# Substitutions in a Nanobody Against SepF

The surface covered here is a shallow patch on SepF, a cell division protein, from a *Candidatus* Aenigmatarchaeota archaeon. One side is a helix offering greasy side chains among glutamines and lysines. The other side is made of strands with more nonpolar residues, joined by a loop that carries a glutamate and a glycine. A binder must therefore satisfy both oily and polar ground. The binder is a nanobody, which meets the patch with its three variable loops, CDR1, CDR2 and CDR3.

Both the structures and the rankings below were computed from predicted models; nothing was measured in the laboratory.

Target sequence: MGLLSDLFKGLKAEEDLMEVPEEGEERPRVNVRVEKLHDFVDVERISRLLKEGNIIFLKTAELQKKDLGEFQNSVQKLKRNCTQFGWDIVGLEEGYLILTPAFARIER

Starting binder sequence: QVQLVESGGGLVQAGGSLRLSCAASGSIFGTLYEGWYRQAPGKQRELVAAILSEDDIKYADSVKGRFTLSRDNAKNTVYLQMNSLKPEDTAVYYCNVFSVDNYWGQGTQVTVSS

The predicted pose of the binder on its target:
């Protein structure tokens, strides 16, 4: 159970009155997807995943090497979509982006 | 709000050297890409050199072997060392940082006389 189990254990140690859902029961889950941006057409795919409520960890370095202009256009389109739909986006080192759906914000 | 400040431009004889600097007011380098573009009168802006993700450096063919791009993260500064300058290198040089948001400096003039 790794880090998730440790986190839940910490919350439980404070004797809270709130029940923590068990693995396997109906509970809200947010998927974090690790994706690659291969070309401009992928912007639609990534945007669809965000509309579905996924958090996206997006690798872009390969596209930067292949076509810097297409890379720039793709990220700018992702940014415009984020503004339009209330999503969030931030750049990380080594060409990764984090994108979050409307219910989540990236704390800065 | 992050600002980019270019310096180091000027007038130089053909064959000479200049070093351009671009200092950022905040820590925005090293995420997606940063580098330099240039625009000569009557021409479109063109890429000169960029540090890409994973620290790969891309140069325009016309400057390879003569220009060297580097970054000093501690100073939030990128440098463009320009050697063996030619009259066709005459242009306004712009610092550009792309970190999801697209930042441009005001530009610095480089004039290479024959």
């Amino acid at each position: 159970m790794g880090l998730l189990s440790d986190l839940f254990k910490g919350l439980k140690a404070e004797e809270d009155l709130m029940e923590v859902p068990e693995e396997g029961e109906e509970r809200p889950r947010v998927n974090v997807r690790v994706e690659k941006l291969h070309d401009f057409v992928d912007v639609e795919r990534i945007s669809r995943l965000l509309k579905e409520g996924n958090i996206i960890f997006l690798k872009t370095a390969e596209l930067q090497k292949k076509d810097l202009g297409e890379f720039q256009n793709s990220v700018q389109k992702l940014k415009r979509n984020c503004t339009q739909f209330g999503w969030d986006i931030v750049g990380l080192e080594e060409g990764y982006l984090i994108l979050t759906p409307a219910f989540a914000r990236i704390e800065r | 709000q992050v600002q980019l400040v270019e310096s180091g431009g000027g007038l130089v004889q053909a064959g000479g050297s200049l070093r351009l600097s671009c200092a950022a007011s905040g820590s925005i380098f090293g995420t997606l890409y940063e580098g330099w573009y240039r625009q000569a009168p009557g021409k479109q802006r063109e890429l000169v050199a960029a540090i890409l993700s994973e620290d790969d450096i891309k140069y325009a063919d016309s400057v390879k072997g003569r220009f060297t791009l580097s970054r000093d993260n501690a100073k939030n500064t990128v440098y463009l060392q320009m050697n063996s300058l030619k009259p066709e290198d005459t242009a306004v040089y712009y610092c550009n940082v792309f970190s999801v948001d697209n930042y441009w400096g005001q530009g610095t003039q480089v004039t290479v006389s024959s």

Residues are numbered sequentially along each chain. In the starting model, the binder's CDR1 placed Leu32 against target Phe71, Gly95 and Leu97, and Tyr33 against target Leu68 and Phe71. In CDR2, Leu52 covered target Lys65 and Leu68, while Ser53 hydrogen-bonded to target Gln64. In CDR3, Phe98 lay along the helix at target Phe71, Gln72, Val75 and Gln76, and Val100 reached target Lys79, Ile89 and Val90.

Each round altered the parent sequence, meaning the best design so far.

## Round 1: Thr31 to Ile

This CDR1 substitution, Thr31 to Ile, ranked higher than the parent sequence and was carried forward. Thr31 had packed against target Gly91 and Leu92 and shared a backbone-to-backbone hydrogen bond with target Gly95. Ile31 kept only a faint touch on Leu92, while the binder's Phe29 gained contact with target Val90. The residue's own contacts shrank, so they do not explain the rise; the new Phe29 contact may have contributed.

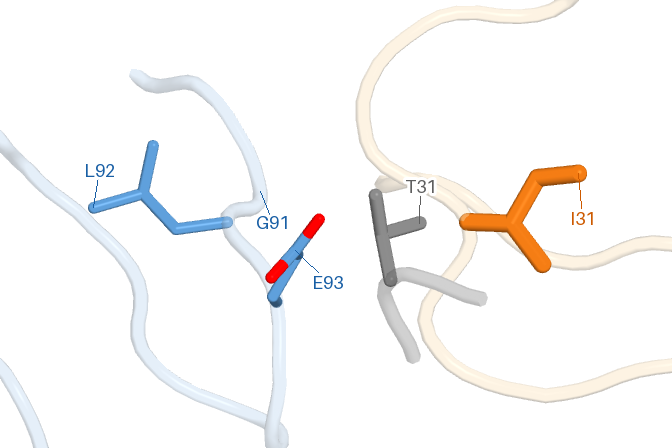
Thr31 to Ile, with the old side chain in gray, the new one in orange and target residues Gly91, Leu92 and Glu93 in blue. Only one of the repeated predictions is pictured each time, with dashes for its possible hydrogen bonds; the text follows the consensus of the predictions, so the two can differ.

## Round 2: Asn102 to Pro

In CDR3, Asn102 to Pro ranked level with the parent sequence, which was kept. Asn102 had only grazed target Gln72 and Gln76, and Pro102 grazed Gln76 alone. With so little contact at stake, the small change probably reflects a position at the edge of the interface.

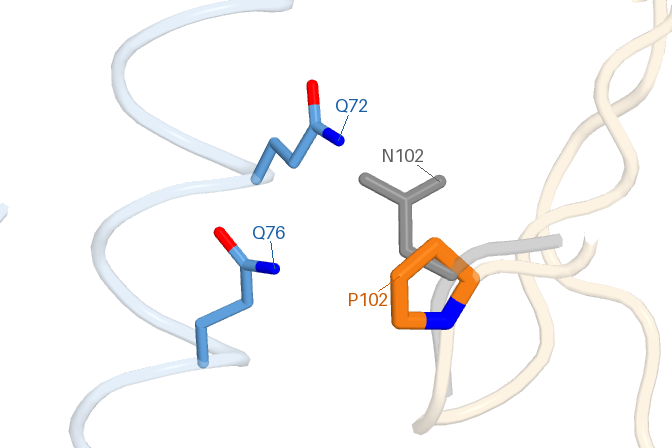
Asn102 to Pro, shown with target residues Gln72 and Gln76.

## Round 3: Val100 to Ser

Val100 to Ser, also in CDR3, ranked far lower, and the parent sequence stood. Val100 had packed against target Val75, Lys79, Ile89 and Val90; Ser100 held on to Ile89 only. The likely reason is that serine is smaller and more polar than valine, and so a poor filler for a largely nonpolar pocket.

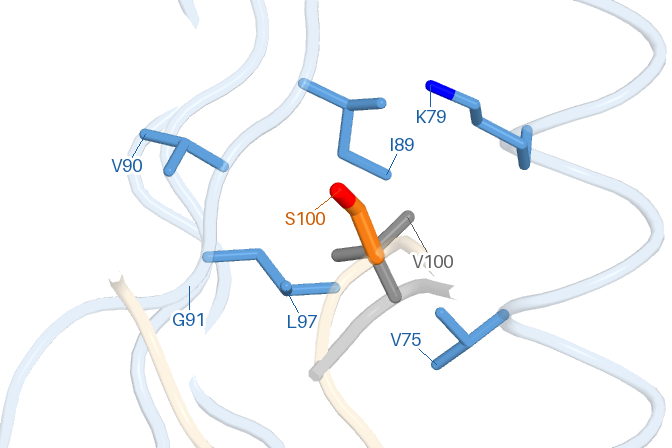
Val100 to Ser, shown with target residues Val75, Lys79, Ile89, Val90, Gly91 and Leu97.

## Round 4: Ser53 to Arg

Ser53 to Arg, in CDR2, ranked far lower and was set aside. Ser53 had made two hydrogen bonds to target Gln64, one of them through its backbone, and had packed against target Glu94. Arg53 kept the Glu94 contact but lost both bonds. Nearby, the binder's Glu54 lost its packing on target Ala61 and Glu94, and Phe29 let go of Val90. New contacts from Ile31 to target Gly91 and from Asn102 to target Gln72 did not make up for this in the ranking. Arginine's bulk may simply not fit where a small serine sat.

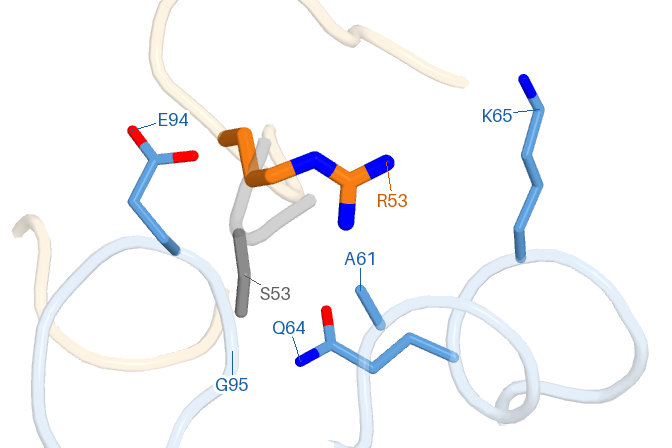
Ser53 to Arg, shown with target residues Ala61, Gln64, Lys65, Glu94 and Gly95.

## Round 5: Phe98 to Leu

Phe98 to Leu, in CDR3, ranked lower than the parent sequence, which remained in place. Phe98 had packed along target Phe71, Gln72, Val75 and Gln76, and Leu98 kept all but Gln76. The binder's Leu32 gained target Val75 and Asn102 gained a hydrogen bond to target Gln72, while Val100 lost Val75. Leucine is nonpolar too, but it lacks the broad aromatic ring, which may be what this stretch of helix favors.

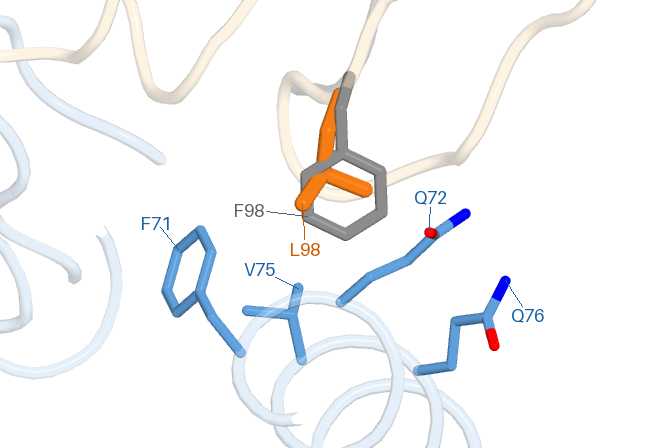
Phe98 to Leu, shown with target residues Phe71, Gln72, Val75 and Gln76.

## Round 6: Leu52 to Phe

With Leu52 to Phe, in CDR2, the design ranked far lower, and the parent sequence was retained. Leu52 had packed on target Lys65 and Leu68; Phe52 packed on Gln64 and Leu68 instead. Next door, Ser53 lost both hydrogen bonds to target Gln64 and its contact with Glu94. A larger ring probably crowded out its neighbor, so the cost appeared mainly at Ser53.

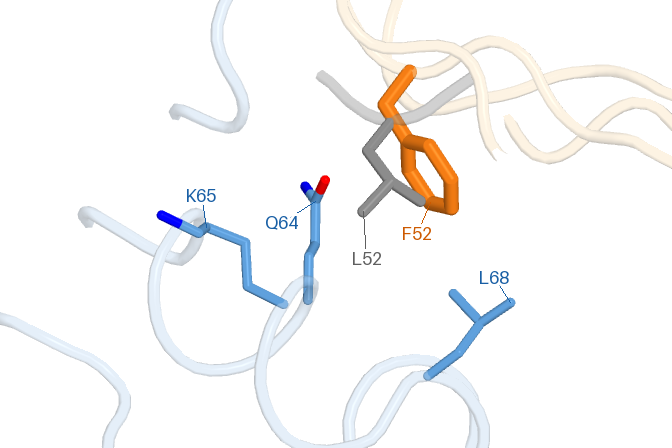
Leu52 to Phe, shown with target residues Gln64, Lys65 and Leu68.

## Round 7: Leu32 to Thr with Ser99 to Tyr

This round paired Leu32 to Thr in CDR1 with Ser99 to Tyr in CDR3. The pair ranked far lower and was not adopted. Leu32 had packed on target Phe71, Gly95 and Leu97, whereas Thr32 had no lasting contact. Ser99 had only brushed target Gly91, and Tyr99 found nothing stable. Val100 also lost target Val75. Giving up a nonpolar side chain at position 32 is a plausible cause, though the pairing leaves each substitution's share unknown.

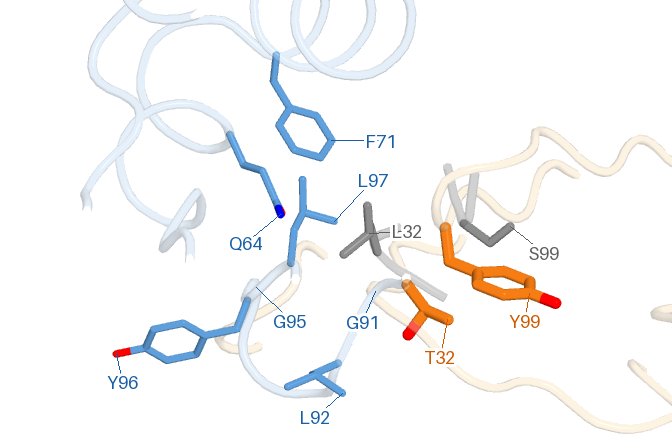
Leu32 to Thr and Ser99 to Tyr, shown with target residues Gln64, Phe71, Gly91, Leu92, Gly95, Tyr96 and Leu97.

## Round 8: Ile31 to Leu with Leu32 to Phe

Two neighbors in CDR1 changed together, Ile31 to Leu and Leu32 to Phe, and the result ranked far lower. The parent sequence was kept. Locally, contacts grew: Leu31 packed on target Leu92 and Glu93 and regained a backbone-to-backbone hydrogen bond with Gly95, while Phe32 added target Gly91 and Tyr96 to the contacts Leu32 already had. Elsewhere, Phe29 lost Val90, Glu54 lost Glu94 and Val100 lost Val75. Perhaps the bulkier ring at position 32 disturbed those regions, but the two substitutions cannot be separated. More contacts at the changed site did not mean a higher ranking.

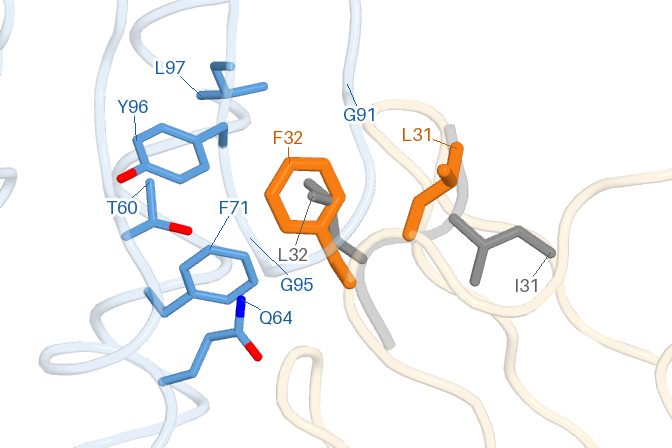
Ile31 to Leu and Leu32 to Phe, shown with target residues Thr60, Gln64, Phe71, Gly91, Gly95, Tyr96 and Leu97.

## Round 9: Ser53 to Asn

Ser53 to Asn ranked lower, so the parent sequence held its place. Both of Ser53's hydrogen bonds to target Gln64 disappeared, as did its packing on Glu94. In exchange, the Asn53 side chain bonded to the backbone of target Gly95. Leu32 lost contact with Gly95, and Glu54 lost Ala61 and Glu94. Asparagine is polar like serine but larger, which may have been enough to spoil the fit at Gln64.

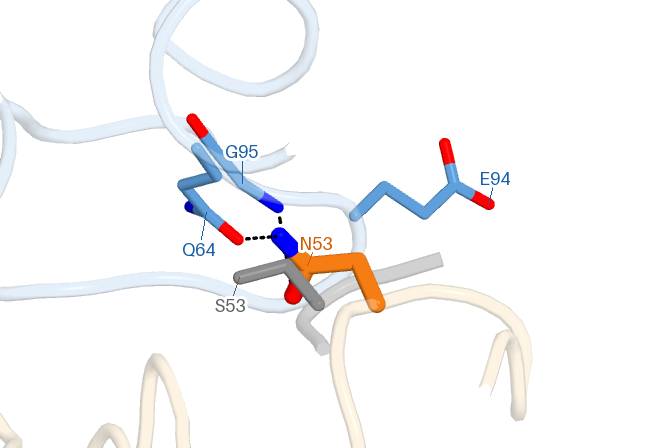
Ser53 to Asn, shown with target residues Gln64, Glu94 and Gly95.

## Round 10: Ser53 to Asn with Asn102 to Ala

Here Ser53 to Asn was joined by Asn102 to Ala. The pair ranked far lower and was dropped. Asn53 packed on target Glu94 and Gly95 but again lacked the bonds to Gln64, and Glu54 again lost Ala61 and Glu94. Ala102 grazed target Gln72 and Gln76 just as Asn102 had. Ser53 to Asn alone had fallen less against the same parent, so adding Ala102 went with a deeper drop that its contacts do not explain.

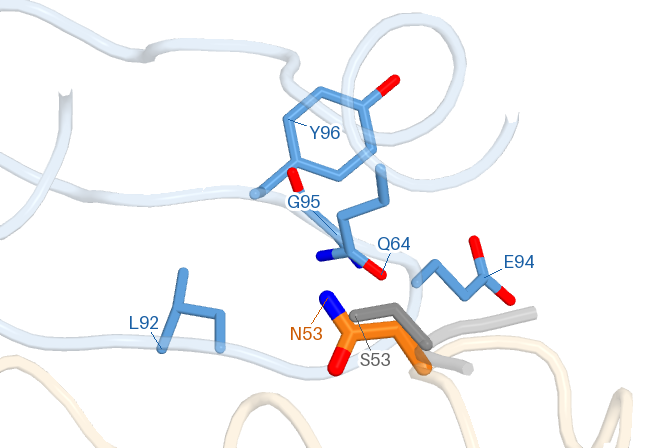
Ser53 to Asn from this pair, shown with target residues Gln64, Leu92, Glu94, Gly95 and Tyr96.

## Round 11: Tyr33 to Asn

Tyr33 to Asn, in CDR1, ranked higher and became part of the new parent sequence. Tyr33 had packed on target Leu68 and Phe71 and hydrogen-bonded to Gln72. Asn33 kept Leu68 and the bond to Gln72 but gave up Phe71, and Val100 lost Val75. The gain came despite fewer contacts; a compact polar side chain may suit the ground beside Gln72 better than a large ring.

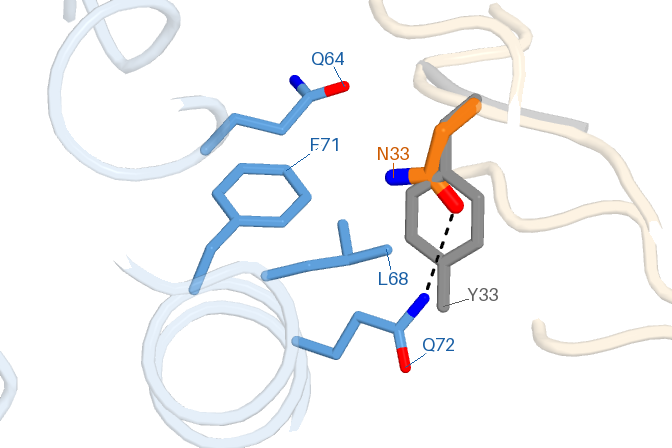
Tyr33 to Asn, shown with target residues Gln64, Leu68, Phe71 and Gln72.

## Round 12: Asn33 to Gln with Leu52 to Lys

Asn33 to Gln and Leu52 to Lys were made together and ranked far lower, leaving the parent sequence unchanged. Gln33 still packed on target Leu68 but lost the hydrogen bond to Gln72. Lys52 kept Gln64 and Leu68 but not Lys65, and the binder's Asp56 lost its salt bridge with that same lysine. Placing a positive charge near target Lys65 probably invited repulsion, although the longer side chain at position 33 may share the blame.

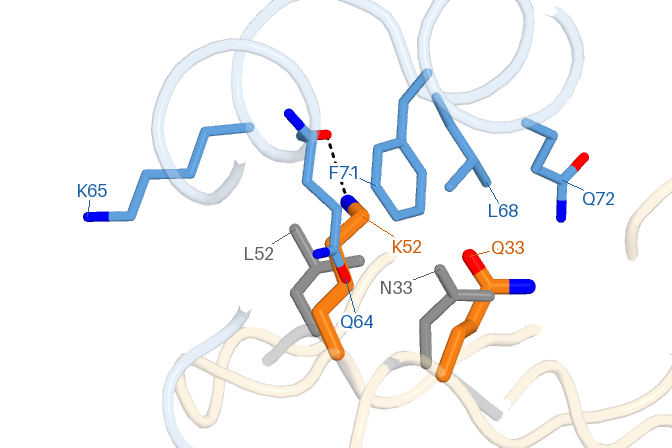
Asn33 to Gln and Leu52 to Lys, shown with target residues Gln64, Lys65, Leu68, Phe71 and Gln72.

## Round 13: Phe98 to Arg

Phe98 to Arg ranked far lower and was not carried forward. Of Phe98's four partners on the target helix, Arg98 kept only Gln72, and the whole binder shifted in the model. Asn33 lost its bond to Gln72, and Ser53 lost Glu94. A charged side chain is a poor stand-in for an aromatic one beside target Phe71 and Val75, which may be why the placement moved.

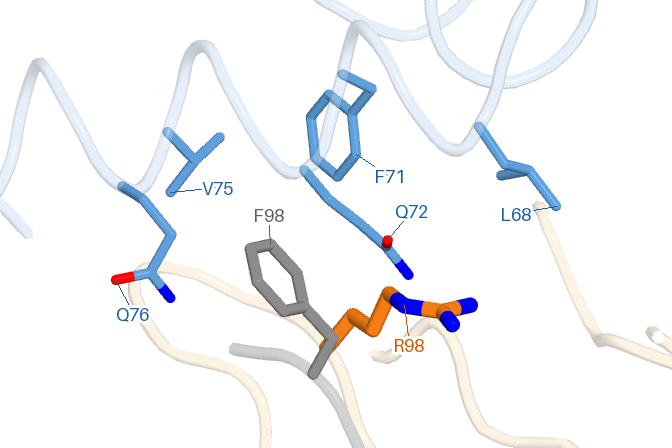
Phe98 to Arg, shown with target residues Leu68, Phe71, Gln72, Val75 and Gln76.

## Round 14: Glu54 to Val with Ser99 to Ala

Glu54 to Val in CDR2 and Ser99 to Ala in CDR3 ranked higher as a pair, and both entered the parent sequence. Glu54 had formed a salt bridge with target Lys59 and packed on Ala61 and Glu94; Val54 kept Glu94 alone. Ser99's faint touch on Val75 vanished with Ala99. Lys58 gained target Leu68 and Val100 regained Val75, while Ser53 lost Glu94. Removing a negative charge close to target Glu94 may have helped more than losing the salt bridge hurt, but the pair was never split.

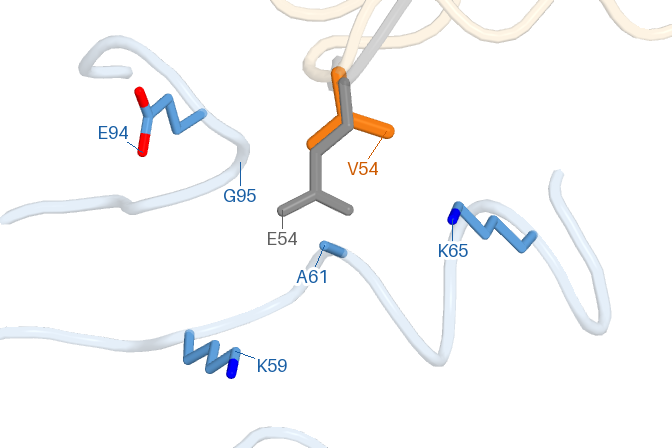
Glu54 to Val from this pair, shown with target residues Lys59, Ala61, Lys65, Glu94 and Gly95.

## Round 15: Phe98 to Val

Phe98 to Val ranked far lower, and the parent sequence stayed as it was. Val98 made only slight contact with target Phe71 and Gln72 and none with Val75 or Gln76. Lys58 lost Leu68, and Val100 lost Val75. Valine is nonpolar but probably too small to cover the helix as phenylalanine did.

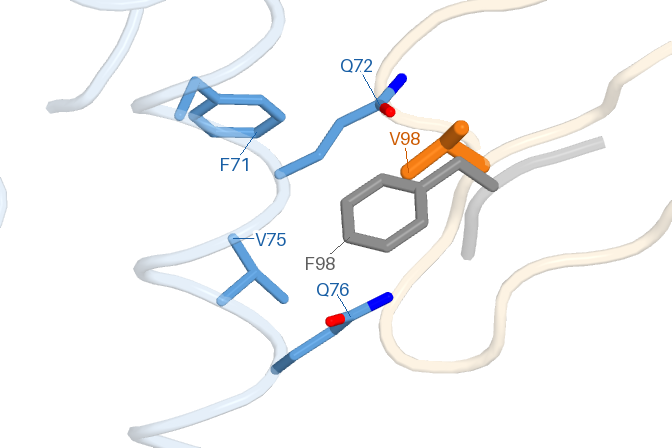
Phe98 to Val, shown with target residues Phe71, Gln72, Val75 and Gln76.

## Round 16: Ala50 to Tyr with Val100 to Asn

Ala50 to Tyr and Val100 to Asn, tried together, ranked far lower and were rejected. Tyr50 looked productive, packing on target Leu68 and hydrogen-bonding to Gln72. Asn100, however, lost Val100's packing on target Val75, Lys79, Ile89 and Val90, keeping only hydrogen bonds to Lys79 and to the backbone of Ile89. Leu52 also lost Gln64, and Lys58 lost Leu68. A polar side chain among nonpolar partners is the likelier problem, in line with Val100 to Ser, but Tyr50 cannot be cleared.

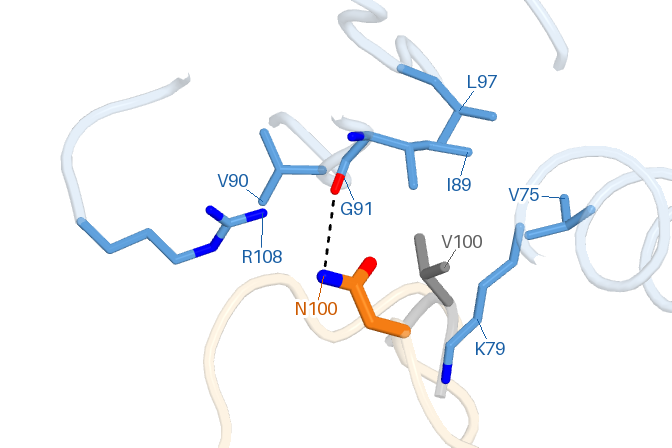
Val100 to Asn from this pair, shown with target residues Val75, Lys79, Ile89, Val90, Gly91, Leu97 and Arg108.

## Round 17: Phe98 to Leu with Asp101 to Lys

Phe98 to Leu returned, now alongside Asp101 to Lys, and the pair ranked far lower. The parent sequence was kept. The model gave no trustworthy placement of this variant on the target, so there are no new contacts to interpret. Asp101 had lightly touched target Gln76 and Lys79, and a lysine there would be expected to repel Lys79, but that remains a guess.

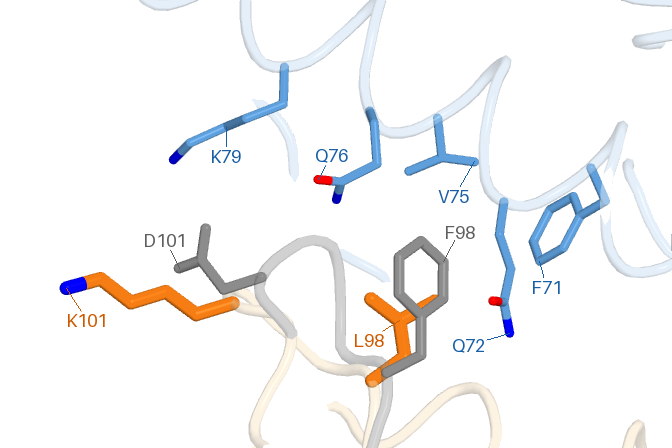
Phe98 to Leu and Asp101 to Lys, laid onto the earlier design's pose, with target residues Phe71, Gln72, Val75, Gln76 and Lys79.

## Round 18: Phe98 to Ser

Phe98 to Ser ranked far lower and was discarded. Ser98 only grazed target Gln72. Losses spread to CDR1 and CDR2: Asn33 lost its bond to Gln72, Leu52 its contact with Gln64, and Ser53 its backbone hydrogen bond to Gln64. Serine is small and polar, so it probably left the nonpolar part of the helix uncovered.

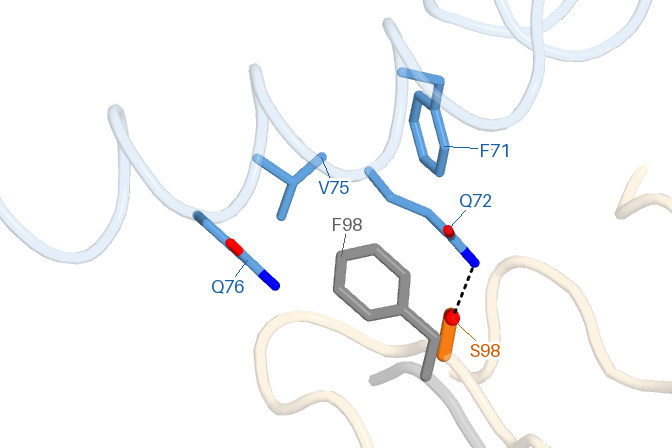
Phe98 to Ser, shown with target residues Phe71, Gln72, Val75 and Gln76.

## Round 19: Leu32 to Lys

Leu32 to Lys ranked far lower, and the parent sequence was left intact. Leu32 had packed on target Phe71, Gly91 and Leu97; Lys32 settled on nothing. A positive charge is likely a poor match for such nonpolar surroundings, and this time no second substitution clouds the reading.

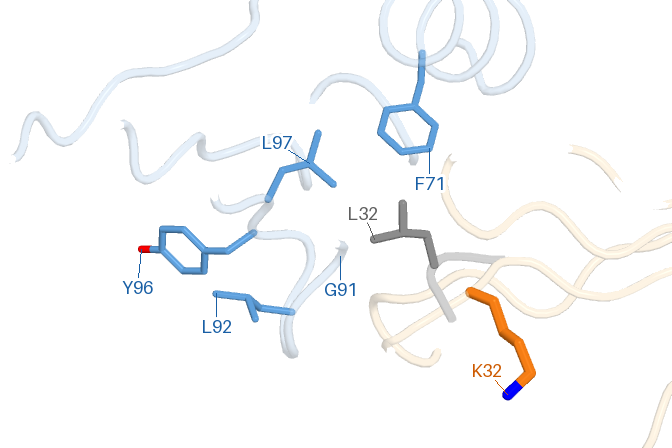
Leu32 to Lys, shown with target residues Phe71, Gly91, Leu92, Tyr96 and Leu97.

## The final design

The best design overall was the parent sequence left standing after the last round. It carries Thr31 to Ile, Tyr33 to Asn, Glu54 to Val and Ser99 to Ala, and it ranked far higher than the starting binder in these predictions.

Final binder sequence: QVQLVESGGGLVQAGGSLRLSCAASGSIFGILNEGWYRQAPGKQRELVAAILSVDDIKYADSVKGRFTLSRDNAKNTVYLQMNSLKPEDTAVYYCNVFAVDNYWGQGTQVTVSS

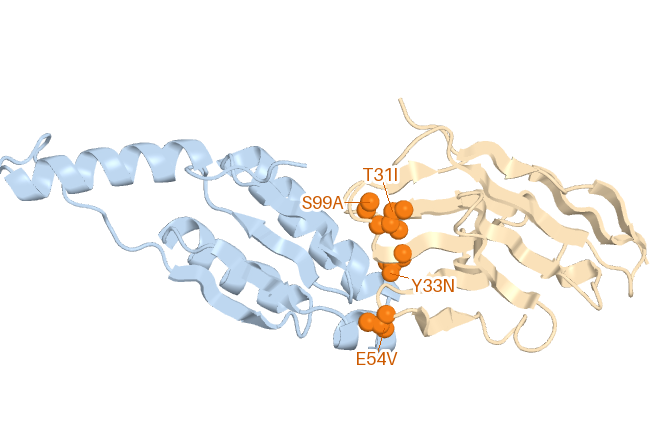
The whole final complex, with the target in pale blue, the binder in pale orange and the side chains that differ from the start as orange spheres.

## What this target wants from a binder

The predictions favor a nonpolar core held by three binder residues. Position 98 wants phenylalanine: leucine, valine, serine and arginine all ranked lower there, with leucine alone falling least. Position 100 wants valine to meet target Val75, Ile89 and Val90; serine failed alone, and asparagine failed in a pair. Position 32 wants leucine near target Phe71 and Leu97. Lysine clearly ranked far lower, while threonine and phenylalanine did so only in company.

Around that core, the predictions favor small, well-placed polar groups. Serine at position 53 holds target Gln64, and both asparagine and arginine lost that link. Asparagine at position 33 ranked above tyrosine; glutamine was tried only in a pair that fell. Leucine at position 52 is favored over phenylalanine, and probably over lysine, which was never tested alone.

Isoleucine at position 31 improved the ranking for reasons the contacts leave open. Valine at 54 and alanine at 99 rose together, so neither can claim the credit. At position 102, proline made no difference, while alanine accompanied a deeper fall.

What to avoid, on this evidence, is polarity or charge in the nonpolar core, added positive charge near the target's lysines, and bulk beside Ser53. Contact tallies also deserve caution: some designs gained contacts and ranked lower, while Asn33 lost one and ranked higher.